The target is a thioredoxin family protein from Clostridium, a small fold whose relatives typically carry out thiol-disulfide chemistry; the sequence may be one domain of a larger protein.

Target sequence: MMMKITASKEVENLINNEPISIVYFTGTTCMACDVIKEKVSEIIKGYPKVKMGIINGEEEVKLAADYSVFSLPLLILYVDGKESFRASRNFSVLEFTEILDRYYTMMEL

The binder is a nanobody, a single antibody domain that reaches its target mainly through three loops, CDR1 to CDR3. Residues in both chains are numbered sequentially along the sequences shown.

Starting nanobody: QVQLQESGGGLVQPGGSLRLSCAASGTIVSSTLMGWYRQAPGKERELVASINRRGRINYAESVEGRFTISRDNVKNTLYLQMNSLKPEDTAMYYCRDMLSGSWGQGTQVTVSS

Here is the predicted structure of the unmutated complex.
Amino acid sequence: MMMKITASKEVENLINNEPISIVYFTGTTCMACDVIKEKVSEIIKGYPKVKMGIINGEEEVKLAADYSVFSLPLLILYVDGKESFRASRNFSVLEFTEILDRYYTMMEL
Amino acid sequence: QVQLQESGGGLVQPGGSLRLSCAASGTIVSSTLMGWYRQAPGKERELVASINRRGRINYAESVEGRFTISRDNVKNTLYLQMNSLKPEDTAMYYCRDMLSGSWGQGTQVTVSS
């Protein structure tokens, strides 16, 4: 499940109200960002308790800076309210899925 | 390159059963996230079952309890056992390596009322 986020409170609600969540910072002119977003979106269909929030880091510059996001795209995985993994555009889909699966299993979801 | 070949589709009456197979090459079915998708006429392709390398299985609500995904690591083959079939299960069924994004060509399942 994906949702567009434009405010800090929405990010906090996602991270704190979901056992596992993804915060994805993207840009409006970034074609690679859309490809990565779609790939992650398909992967999380195998993990239905995972929620994903999408933030335009070109528009929400302060929000991106607040989360130490200094290049786009950036994917951040949160588990039980804490950051467990972050990756730039060169991330390994296999590595991401392994990390996600490990936490999903540990939390008995 | 990943190659996926589905088989086992056919015509079956409501309440019947079918077992779909997906033979894989260029990937190992136990080393990735594998899924069965289906596409009914006029609808979007939807995930109905998935299994990852650790054996975690997920089902769509519409098929849970009736469909069983499994794999044979020796034959490098993914299976979908479909029981208690309903007319609404009529669709083209596709095997997918969800990490690489590769699709099979599909196999038709038709459940006639």

The site on the target is mostly helical. One stretch runs through K39, E42, I43, K45 and G46 into the loop residues Y47 and P48, and a second helical stretch supplies V93, L94, T97, E98, D101, Y104 and T105. It offers a greasy patch around I43, V93 and L94, bordered by acidic residues (E42, E98, D101) and by the basic K39 and K45.

The starting nanobody matches much of this. L33 in CDR1 and L99 in CDR3 cover the greasy patch, while R53, R54 and R56 in CDR2 and R96 in CDR3 pair with acidic residues. N52 hydrogen-bonds to Y47 and D101, N58 rests on P48, and the framework residues Y37 and L47 reach E42 and K45. The structures and the effects on binding described here all come from a prediction model, so they are reasonable estimates, not laboratory results.

### R53N in CDR2

The R53N mutant scores above the parent sequence, and it becomes the new parent. In the starting nanobody, R53 lies against the target's E98 and forms a salt bridge with it. N53 is shorter and uncharged, and it keeps no steady contact with the target. The lost contacts would suggest weaker binding, so they do not explain the predicted gain. What the result does suggest is that a charge pair with E98 is not essential here.

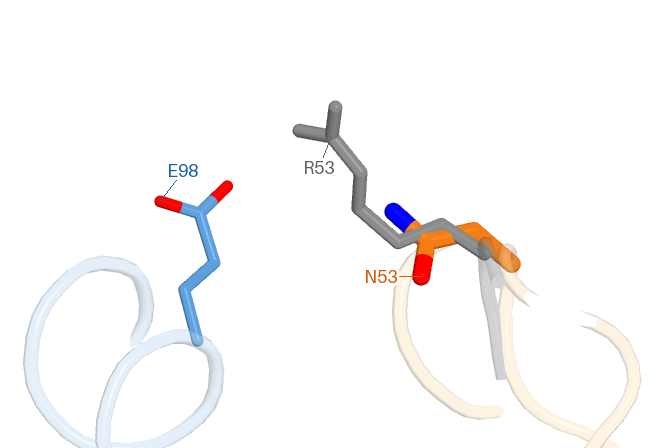
Close-up of R53N with the target's E98, the old side chain in gray, the new one in orange and the target in blue. In every panel, a dashed line is a polar contact in that particular model; the text goes by what most predictions agree on, which may be fewer bonds.

### L99M in CDR3

Swapping L99 for methionine gives a mutant that scores below the parent sequence, which therefore stays in place. L99 sits in the greasy part of the site, touching I43, V93, L94 and T97 of the target. M99 is also hydrophobic and keeps V93, L94 and T97, but it no longer reaches I43. Losing that greasy contact may account for the predicted drop.

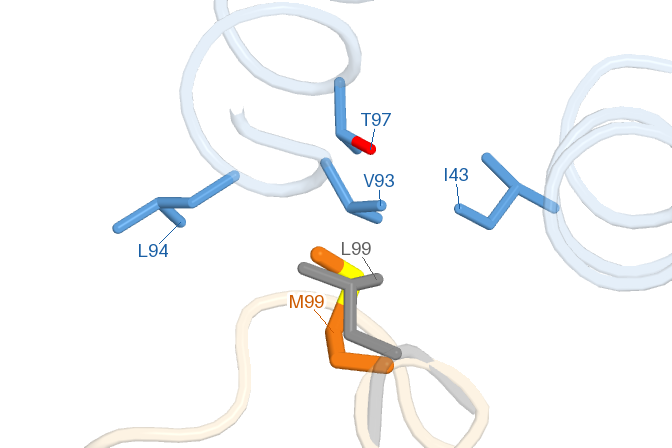
Close-up of L99M with the target's I43, V93, L94 and T97.

### L33I in CDR1

With L33I, the mutant again scores below the parent sequence and is not carried forward. L33 rests on the target's I43; I33 does the same and adds T97. Other binder residues gain contacts too: N53 hydrogen-bonds to E98, R56 lies against D101 and N58 reaches G46. On paper this interface looks richer, so the contacts do not explain the lower score. Leucine and isoleucine are equally greasy and differ only in shape.

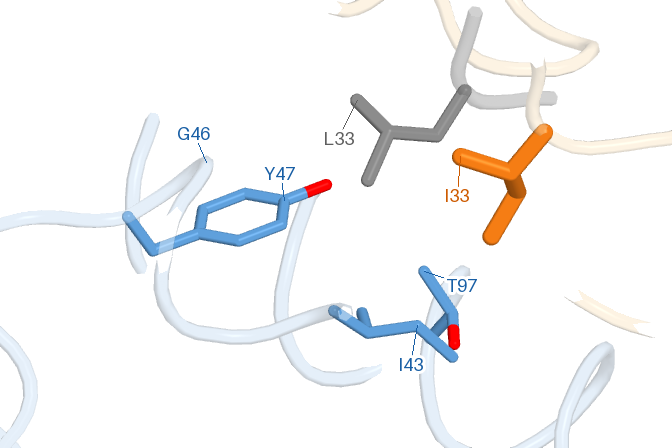
Close-up of L33I with the target's I43, G46, Y47 and T97.

### L33I/R54L/L99M across all three loops

The triple mutant L33I/R54L/L99M scores above the parent sequence and replaces it. I33 still covers the target's I43, and M99 now touches K39 and I43. At position 54 the arginine's salt bridge with D101 is gone, and L54 instead lies against T97, E98 and D101. Elsewhere, N58 reaches G46 and M98 meets E42, while Y37 loses its hydrogen bond to E42, N52 loses the one to D101, and R56 lets go of Y104. R96 also ends up near K45, a pairing of like charges that should not help.

L33I and L99M each score lower when made alone in the previous parent, so their value seems to depend on context. The trio could be gaining from a greasier surface at 54, but this mutant cannot say which swap deserves the credit.

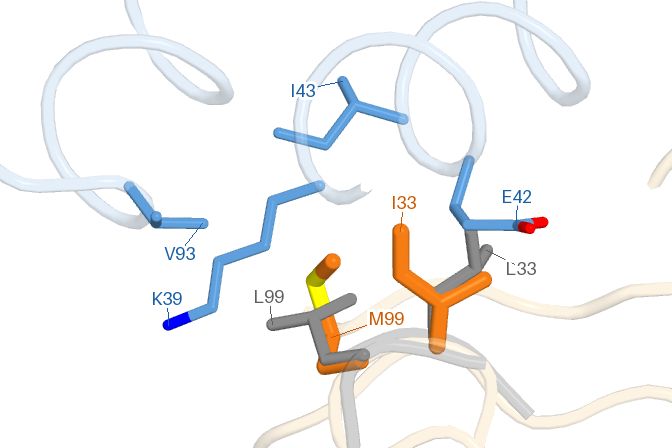
Close-up of L33I and L99M, the old binder laid onto the new pose, with the target's K39, E42, I43 and V93.

### N58T in CDR2

N58T scores far below the parent sequence, so the parent is kept. N58 lies against G46 and P48, and its side chain hydrogen-bonds to the backbone of G46. With T58 the model no longer places the nanobody on the site with any confidence, which leaves no new contacts to compare. Threonine is polar but lacks asparagine's amide group, and that may be why it cannot stand in.

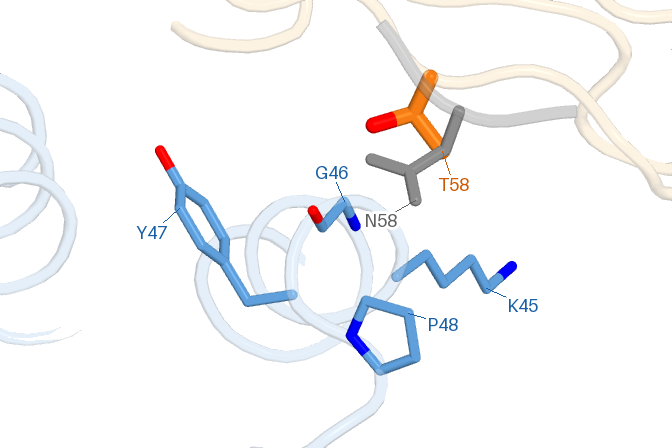
Close-up of N58T with the target's K45, G46, Y47 and P48.

### I33S/N58R/M98R across all three loops

The mutant carrying I33S, N58R and M98R falls far below the parent sequence, which stays. Three contacts are at stake: I33 on the target's I43, N58 on G46 and P48 with its hydrogen bond to the G46 backbone, and M98 on E42. None can be traced in the mutant, because its predicted placement is unreliable. A small polar serine is a poor match for greasy I43, which may contribute, but the swaps come together and their shares cannot be separated.

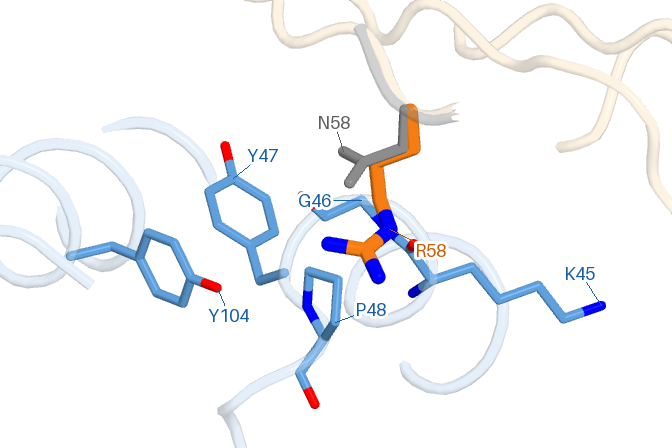
Close-up of N58R, the variant laid onto the earlier design's pose, with the target's K45, G46, Y47, P48 and Y104.

### N52F in CDR2

Replacing N52 with phenylalanine drops the score far below that of the parent sequence, and the swap is not kept. N52 has one listed role in the parent, a hydrogen bond to the target's Y47. Phenylalanine is much larger and its side chain cannot hydrogen-bond, so the loss of that bond is a plausible cause. The model finds no dependable pose for the mutant, so F52's own contacts are unknown.

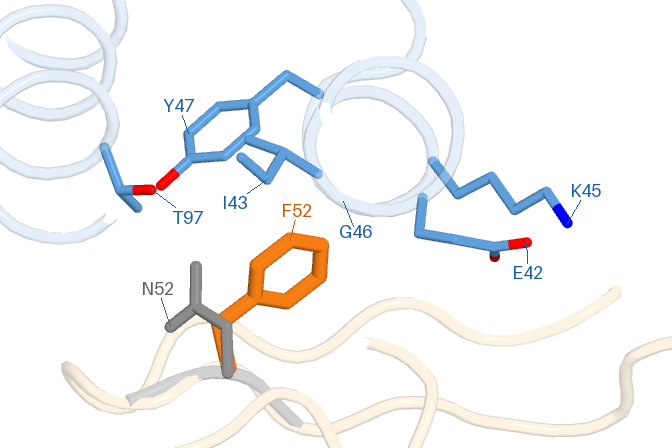
Close-up of N52F, the variant laid onto the earlier design's pose, with the target's E42, I43, K45, G46, Y47 and T97.

### L54P in CDR2

L54P also scores far below the parent sequence, which remains the one to build on. L54 lies along the second helical stretch of the target, against T97, E98 and D101. Proline is hydrophobic too, but its ring restricts the backbone, and the loop may no longer be able to take the shape it needs. That stays a guess, since the mutant has no trustworthy predicted pose.

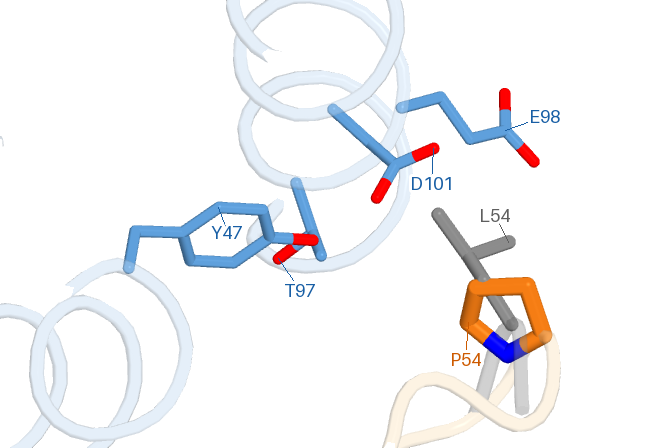
Close-up of L54P, the variant laid onto the earlier design's pose, with the target's Y47, T97, E98 and D101.

### I33W/L54V/M98F across all three loops

I33W, L54V and M98F together give a mutant that scores far below the parent sequence, and none of them is carried forward. All three replacements are hydrophobic, so greasiness alone is evidently not enough. In the parent, I33 covers I43, L54 touches T97, E98 and D101, and M98 meets E42. Tryptophan and phenylalanine are bulkier than the residues they replace, while valine is smaller than leucine, so a poorer fit is likely. The model gives no reliable pose to show where the misfit lies, and no single swap can be blamed.

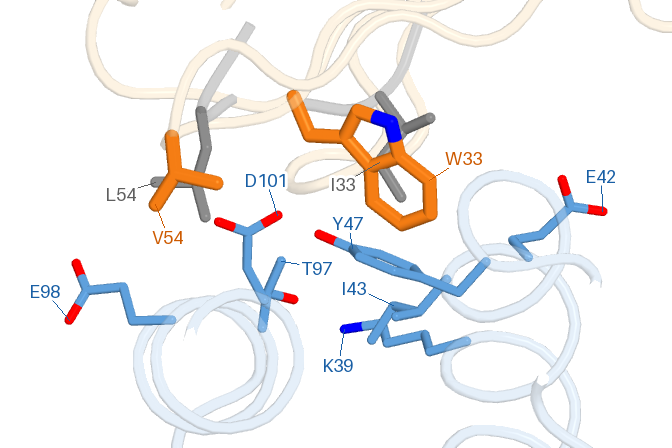
Close-up of I33W and L54V with the target's K39, E42, I43, Y47, T97, E98 and D101.

### N58D in CDR2

The N58D mutant scores far below the parent sequence, and the parent is unchanged. Aspartate is almost the same size as asparagine, but it exchanges the neutral amide for a negatively charged group. The side-chain hydrogen bond to the backbone of G46 may depend on that amide, which would fit the results for both T58 and D58. The predicted complex is too uncertain to show whether any of the contact with G46 and P48 survives.

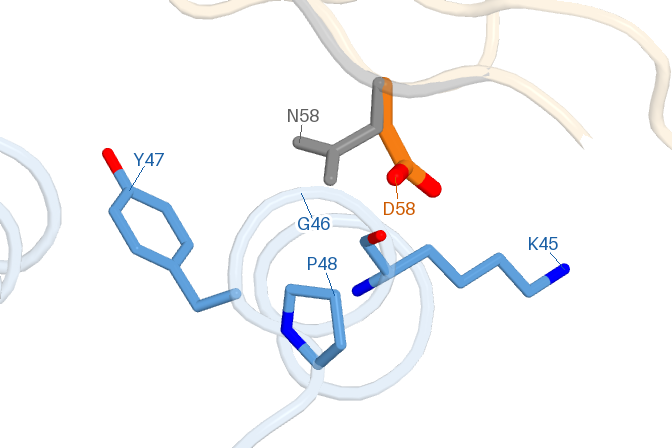
Close-up of N58D, the variant laid onto the earlier design's pose, with the target's K45, G46, Y47 and P48.

### I33A/R56V/R96K across all three loops

Combining I33A, R56V and R96K takes the score far below that of the parent sequence, so the parent holds. R56 does a great deal in the parent: it lies on Y47, forms a salt bridge with D101 and hydrogen-bonds to T105. Valine can supply neither the charge nor the hydrogen bond. I33A also trims the greasy contact with I43, while R96K keeps the positive charge that faces E42 and sits near K45. The pose is lost to the model, and the three effects cannot be told apart here.

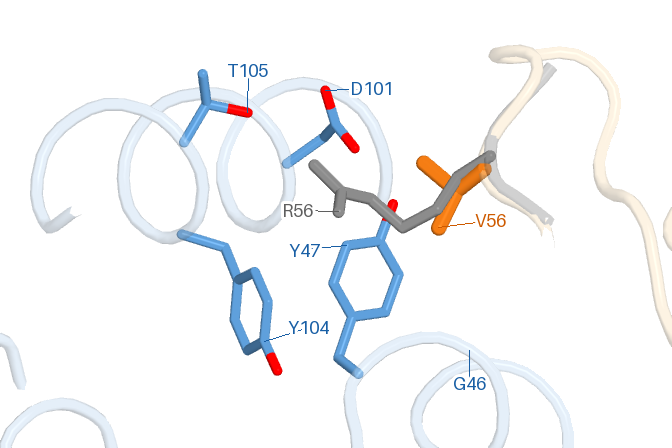
Close-up of R56V, the variant laid onto the earlier design's pose, with the target's G46, Y47, D101, Y104 and T105.

### N52G in CDR2

N52G scores far below the parent sequence and is set aside. Glycine has no side chain to make the hydrogen bond that N52 offers to the target's Y47. Phenylalanine at this position is large and glycine is minimal, yet both lack that polar group, so the hydrogen bond is the likeliest common thread. As with N52F, the model cannot settle on a pose.

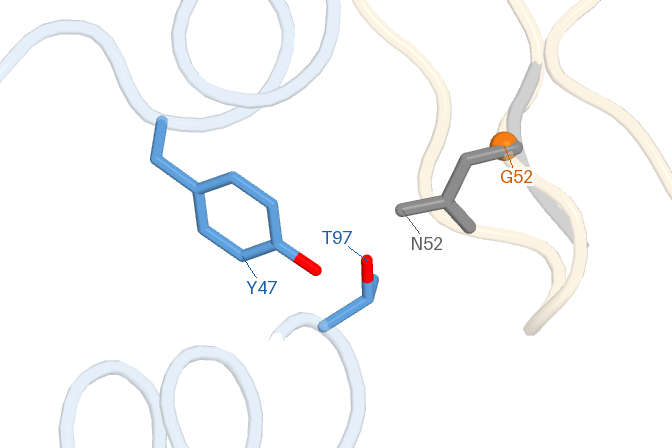
Close-up of N52G, the variant laid onto the earlier design's pose, with the target's Y47 and T97.

### I33G in CDR1

I33G, a single swap, lands far below the parent sequence, which is retained. I33 has one listed contact, the greasy one with I43 in the target's first helical stretch. Glycine removes the side chain altogether, and the loss of that hydrophobic cover probably matters. No confident complex is predicted for the mutant.

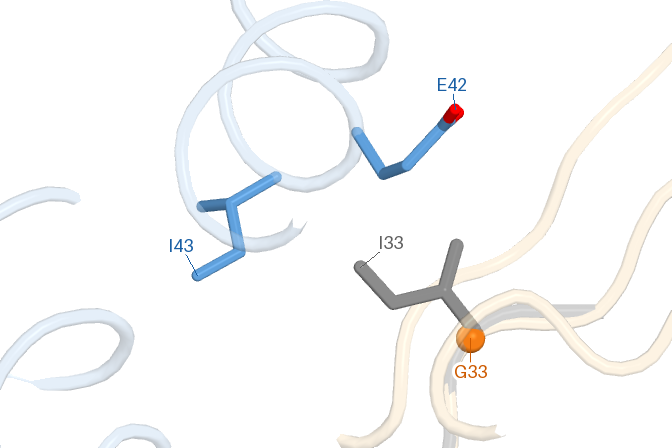
Close-up of I33G, the variant laid onto the earlier design's pose, with the target's E42 and I43.

### L54R in CDR2

L54R restores the arginine of the starting nanobody, and the mutant scores far below the parent sequence; L54 stays. In the starting nanobody, R54 forms a salt bridge with D101, so charge alone might make arginine look suitable. In the present background, however, the predicted placement becomes unreliable. Because this swap changes position 54 alone, it shows that the parent depends on L54 now that I33 and M99 are present. The hydrophobic contact with T97, E98 and D101 may be what arginine fails to replace.

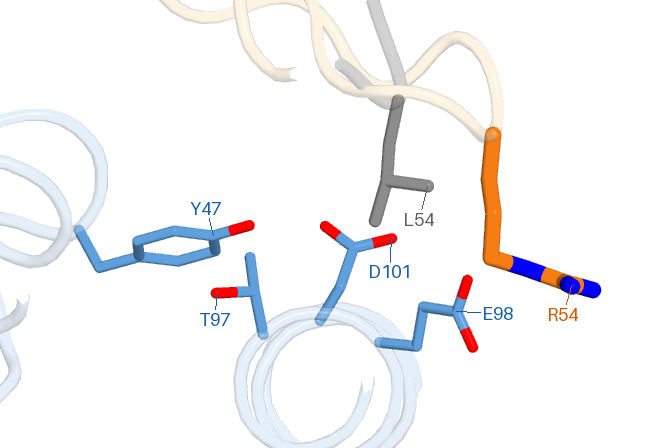
Close-up of L54R with the target's Y47, T97, E98 and D101.

### R56V in CDR2

On its own, R56V scores far below the parent sequence, and the arginine is kept. The swap removes a positive charge that pairs with D101, along with the hydrogen bond to T105, and leaves a short greasy side chain beside Y47. Losing those polar interactions is a reasonable explanation, although the mutant has no dependable pose to confirm it. The result also shows that R56V by itself is enough to cause a large predicted loss, without I33A or R96K.

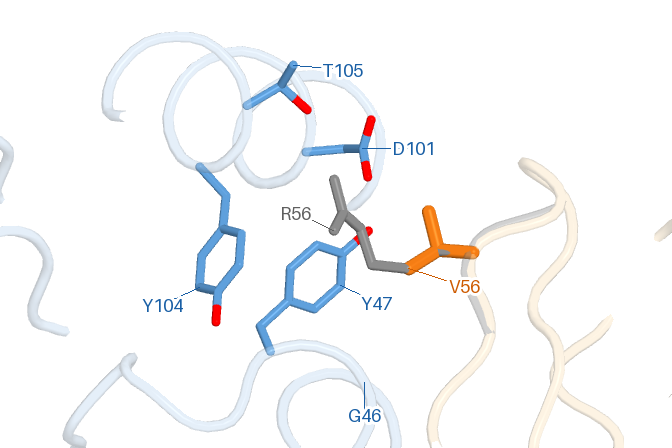
Close-up of R56V, the variant laid onto the earlier design's pose, with the target's G46, Y47, D101, Y104 and T105.

### I33T in CDR1

I33T scores far below the parent sequence, so isoleucine remains. Threonine is branched like isoleucine, but it is smaller and carries a polar hydroxyl. It is probably a weaker partner for the greasy side chain of I43. The model is again unsure where the nanobody sits, so T33's contacts cannot be read.

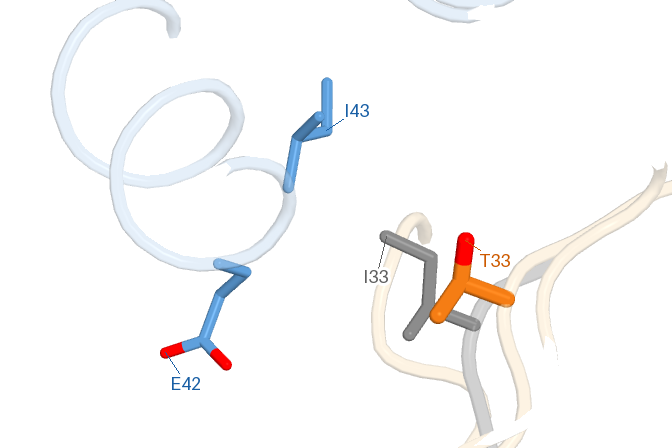
Close-up of I33T with the target's E42 and I43.

### N53M in CDR2

The N53M mutant scores above the parent sequence and becomes the new parent. N53 only grazes L94 and T97 of the target, whereas M53 settles firmly against T97. Methionine is longer and more hydrophobic than asparagine, which likely lets it use this surface better. This is the position that began as an arginine paired with E98, and the predictions now favor a greasy side chain there.

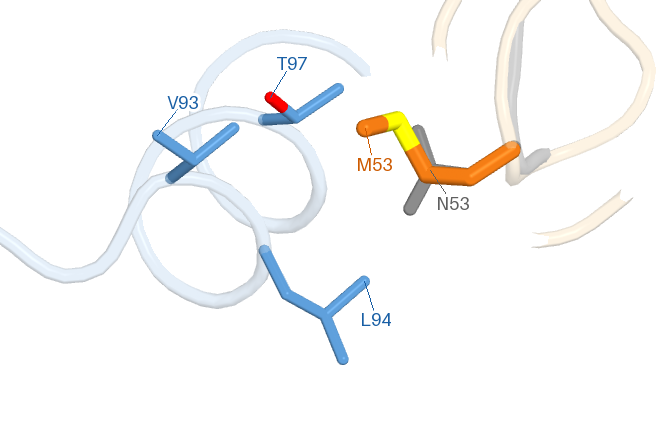
Close-up of N53M with the target's V93, L94 and T97.

### L54F in CDR2

L54F scores far below the parent sequence, and leucine stays. Here the model does show contacts: F54 keeps T97, E98 and D101 and adds L94, while N58 loses its hold on P48. The larger aromatic ring may crowd its surroundings, but the contacts at position 54 give no direct sign of it, and the loss at N58 seems small beside the size of the drop.

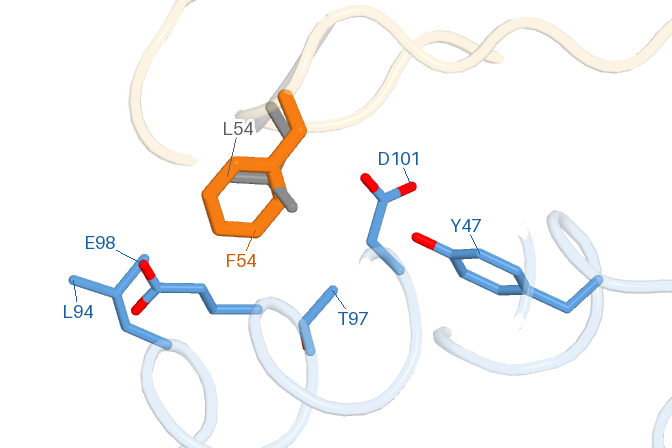
Close-up of L54F with the target's Y47, L94, T97, E98 and D101.

The best design overall is therefore the N53M mutant, which differs from the starting nanobody by L33I, R53M, R54L and L99M. It scores far above the start, and its interface is predicted with confidence.

Final nanobody: QVQLQESGGGLVQPGGSLRLSCAASGTIVSSTIMGWYRQAPGKERELVASINMLGRINYAESVEGRFTISRDNVKNTLYLQMNSLKPEDTAMYYCRDMMSGSWGQGTQVTVSS

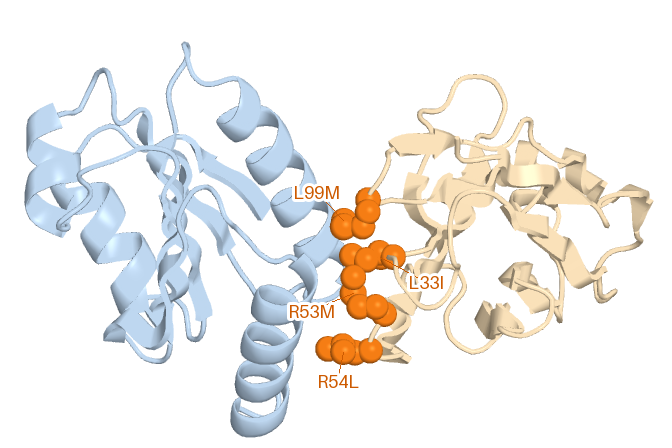
The whole final complex, target in pale blue and binder in pale orange, with the side chains that differ from the start as orange spheres.

### What this target wants from a binder

The predictions favor a greasy center held in place by a few specific polar contacts. Position 33 should offer a medium-sized hydrophobic side chain to I43. Isoleucine serves in the final background and leucine in the starting one, while glycine and threonine each fail alone. Serine, alanine and tryptophan fail only in company, so the case against them is weaker. In CDR3, M99 covers K39, E42, I43 and V93 in the final design, but methionine scores lower than leucine when it is introduced alone, so positions 33, 54 and 99 are best considered together.

Along the second helical stretch, position 54 favors leucine once I33 and M99 are present. Proline, arginine and phenylalanine all score far lower there, and valine does so alongside other swaps. Next to it, position 53 does not need its original charge, and methionine against T97 is the best of the side chains tried.

The polar positions tolerate little. N52 should keep its hydrogen bond to Y47, and N58 its side-chain bond to the backbone of G46; even the closely related aspartate fails at 58. R56 should stay a long, positively charged residue that can reach D101 and T105. R96 pairs with E42 but sits near K45, and M98 touches E42; both were changed only in combination, so their own importance remains open.

What to avoid, then, is removing the greasy cover over I43, giving up the polar contacts at 52, 56 and 58, or assuming that more bulk or more contacts will improve the predicted binding.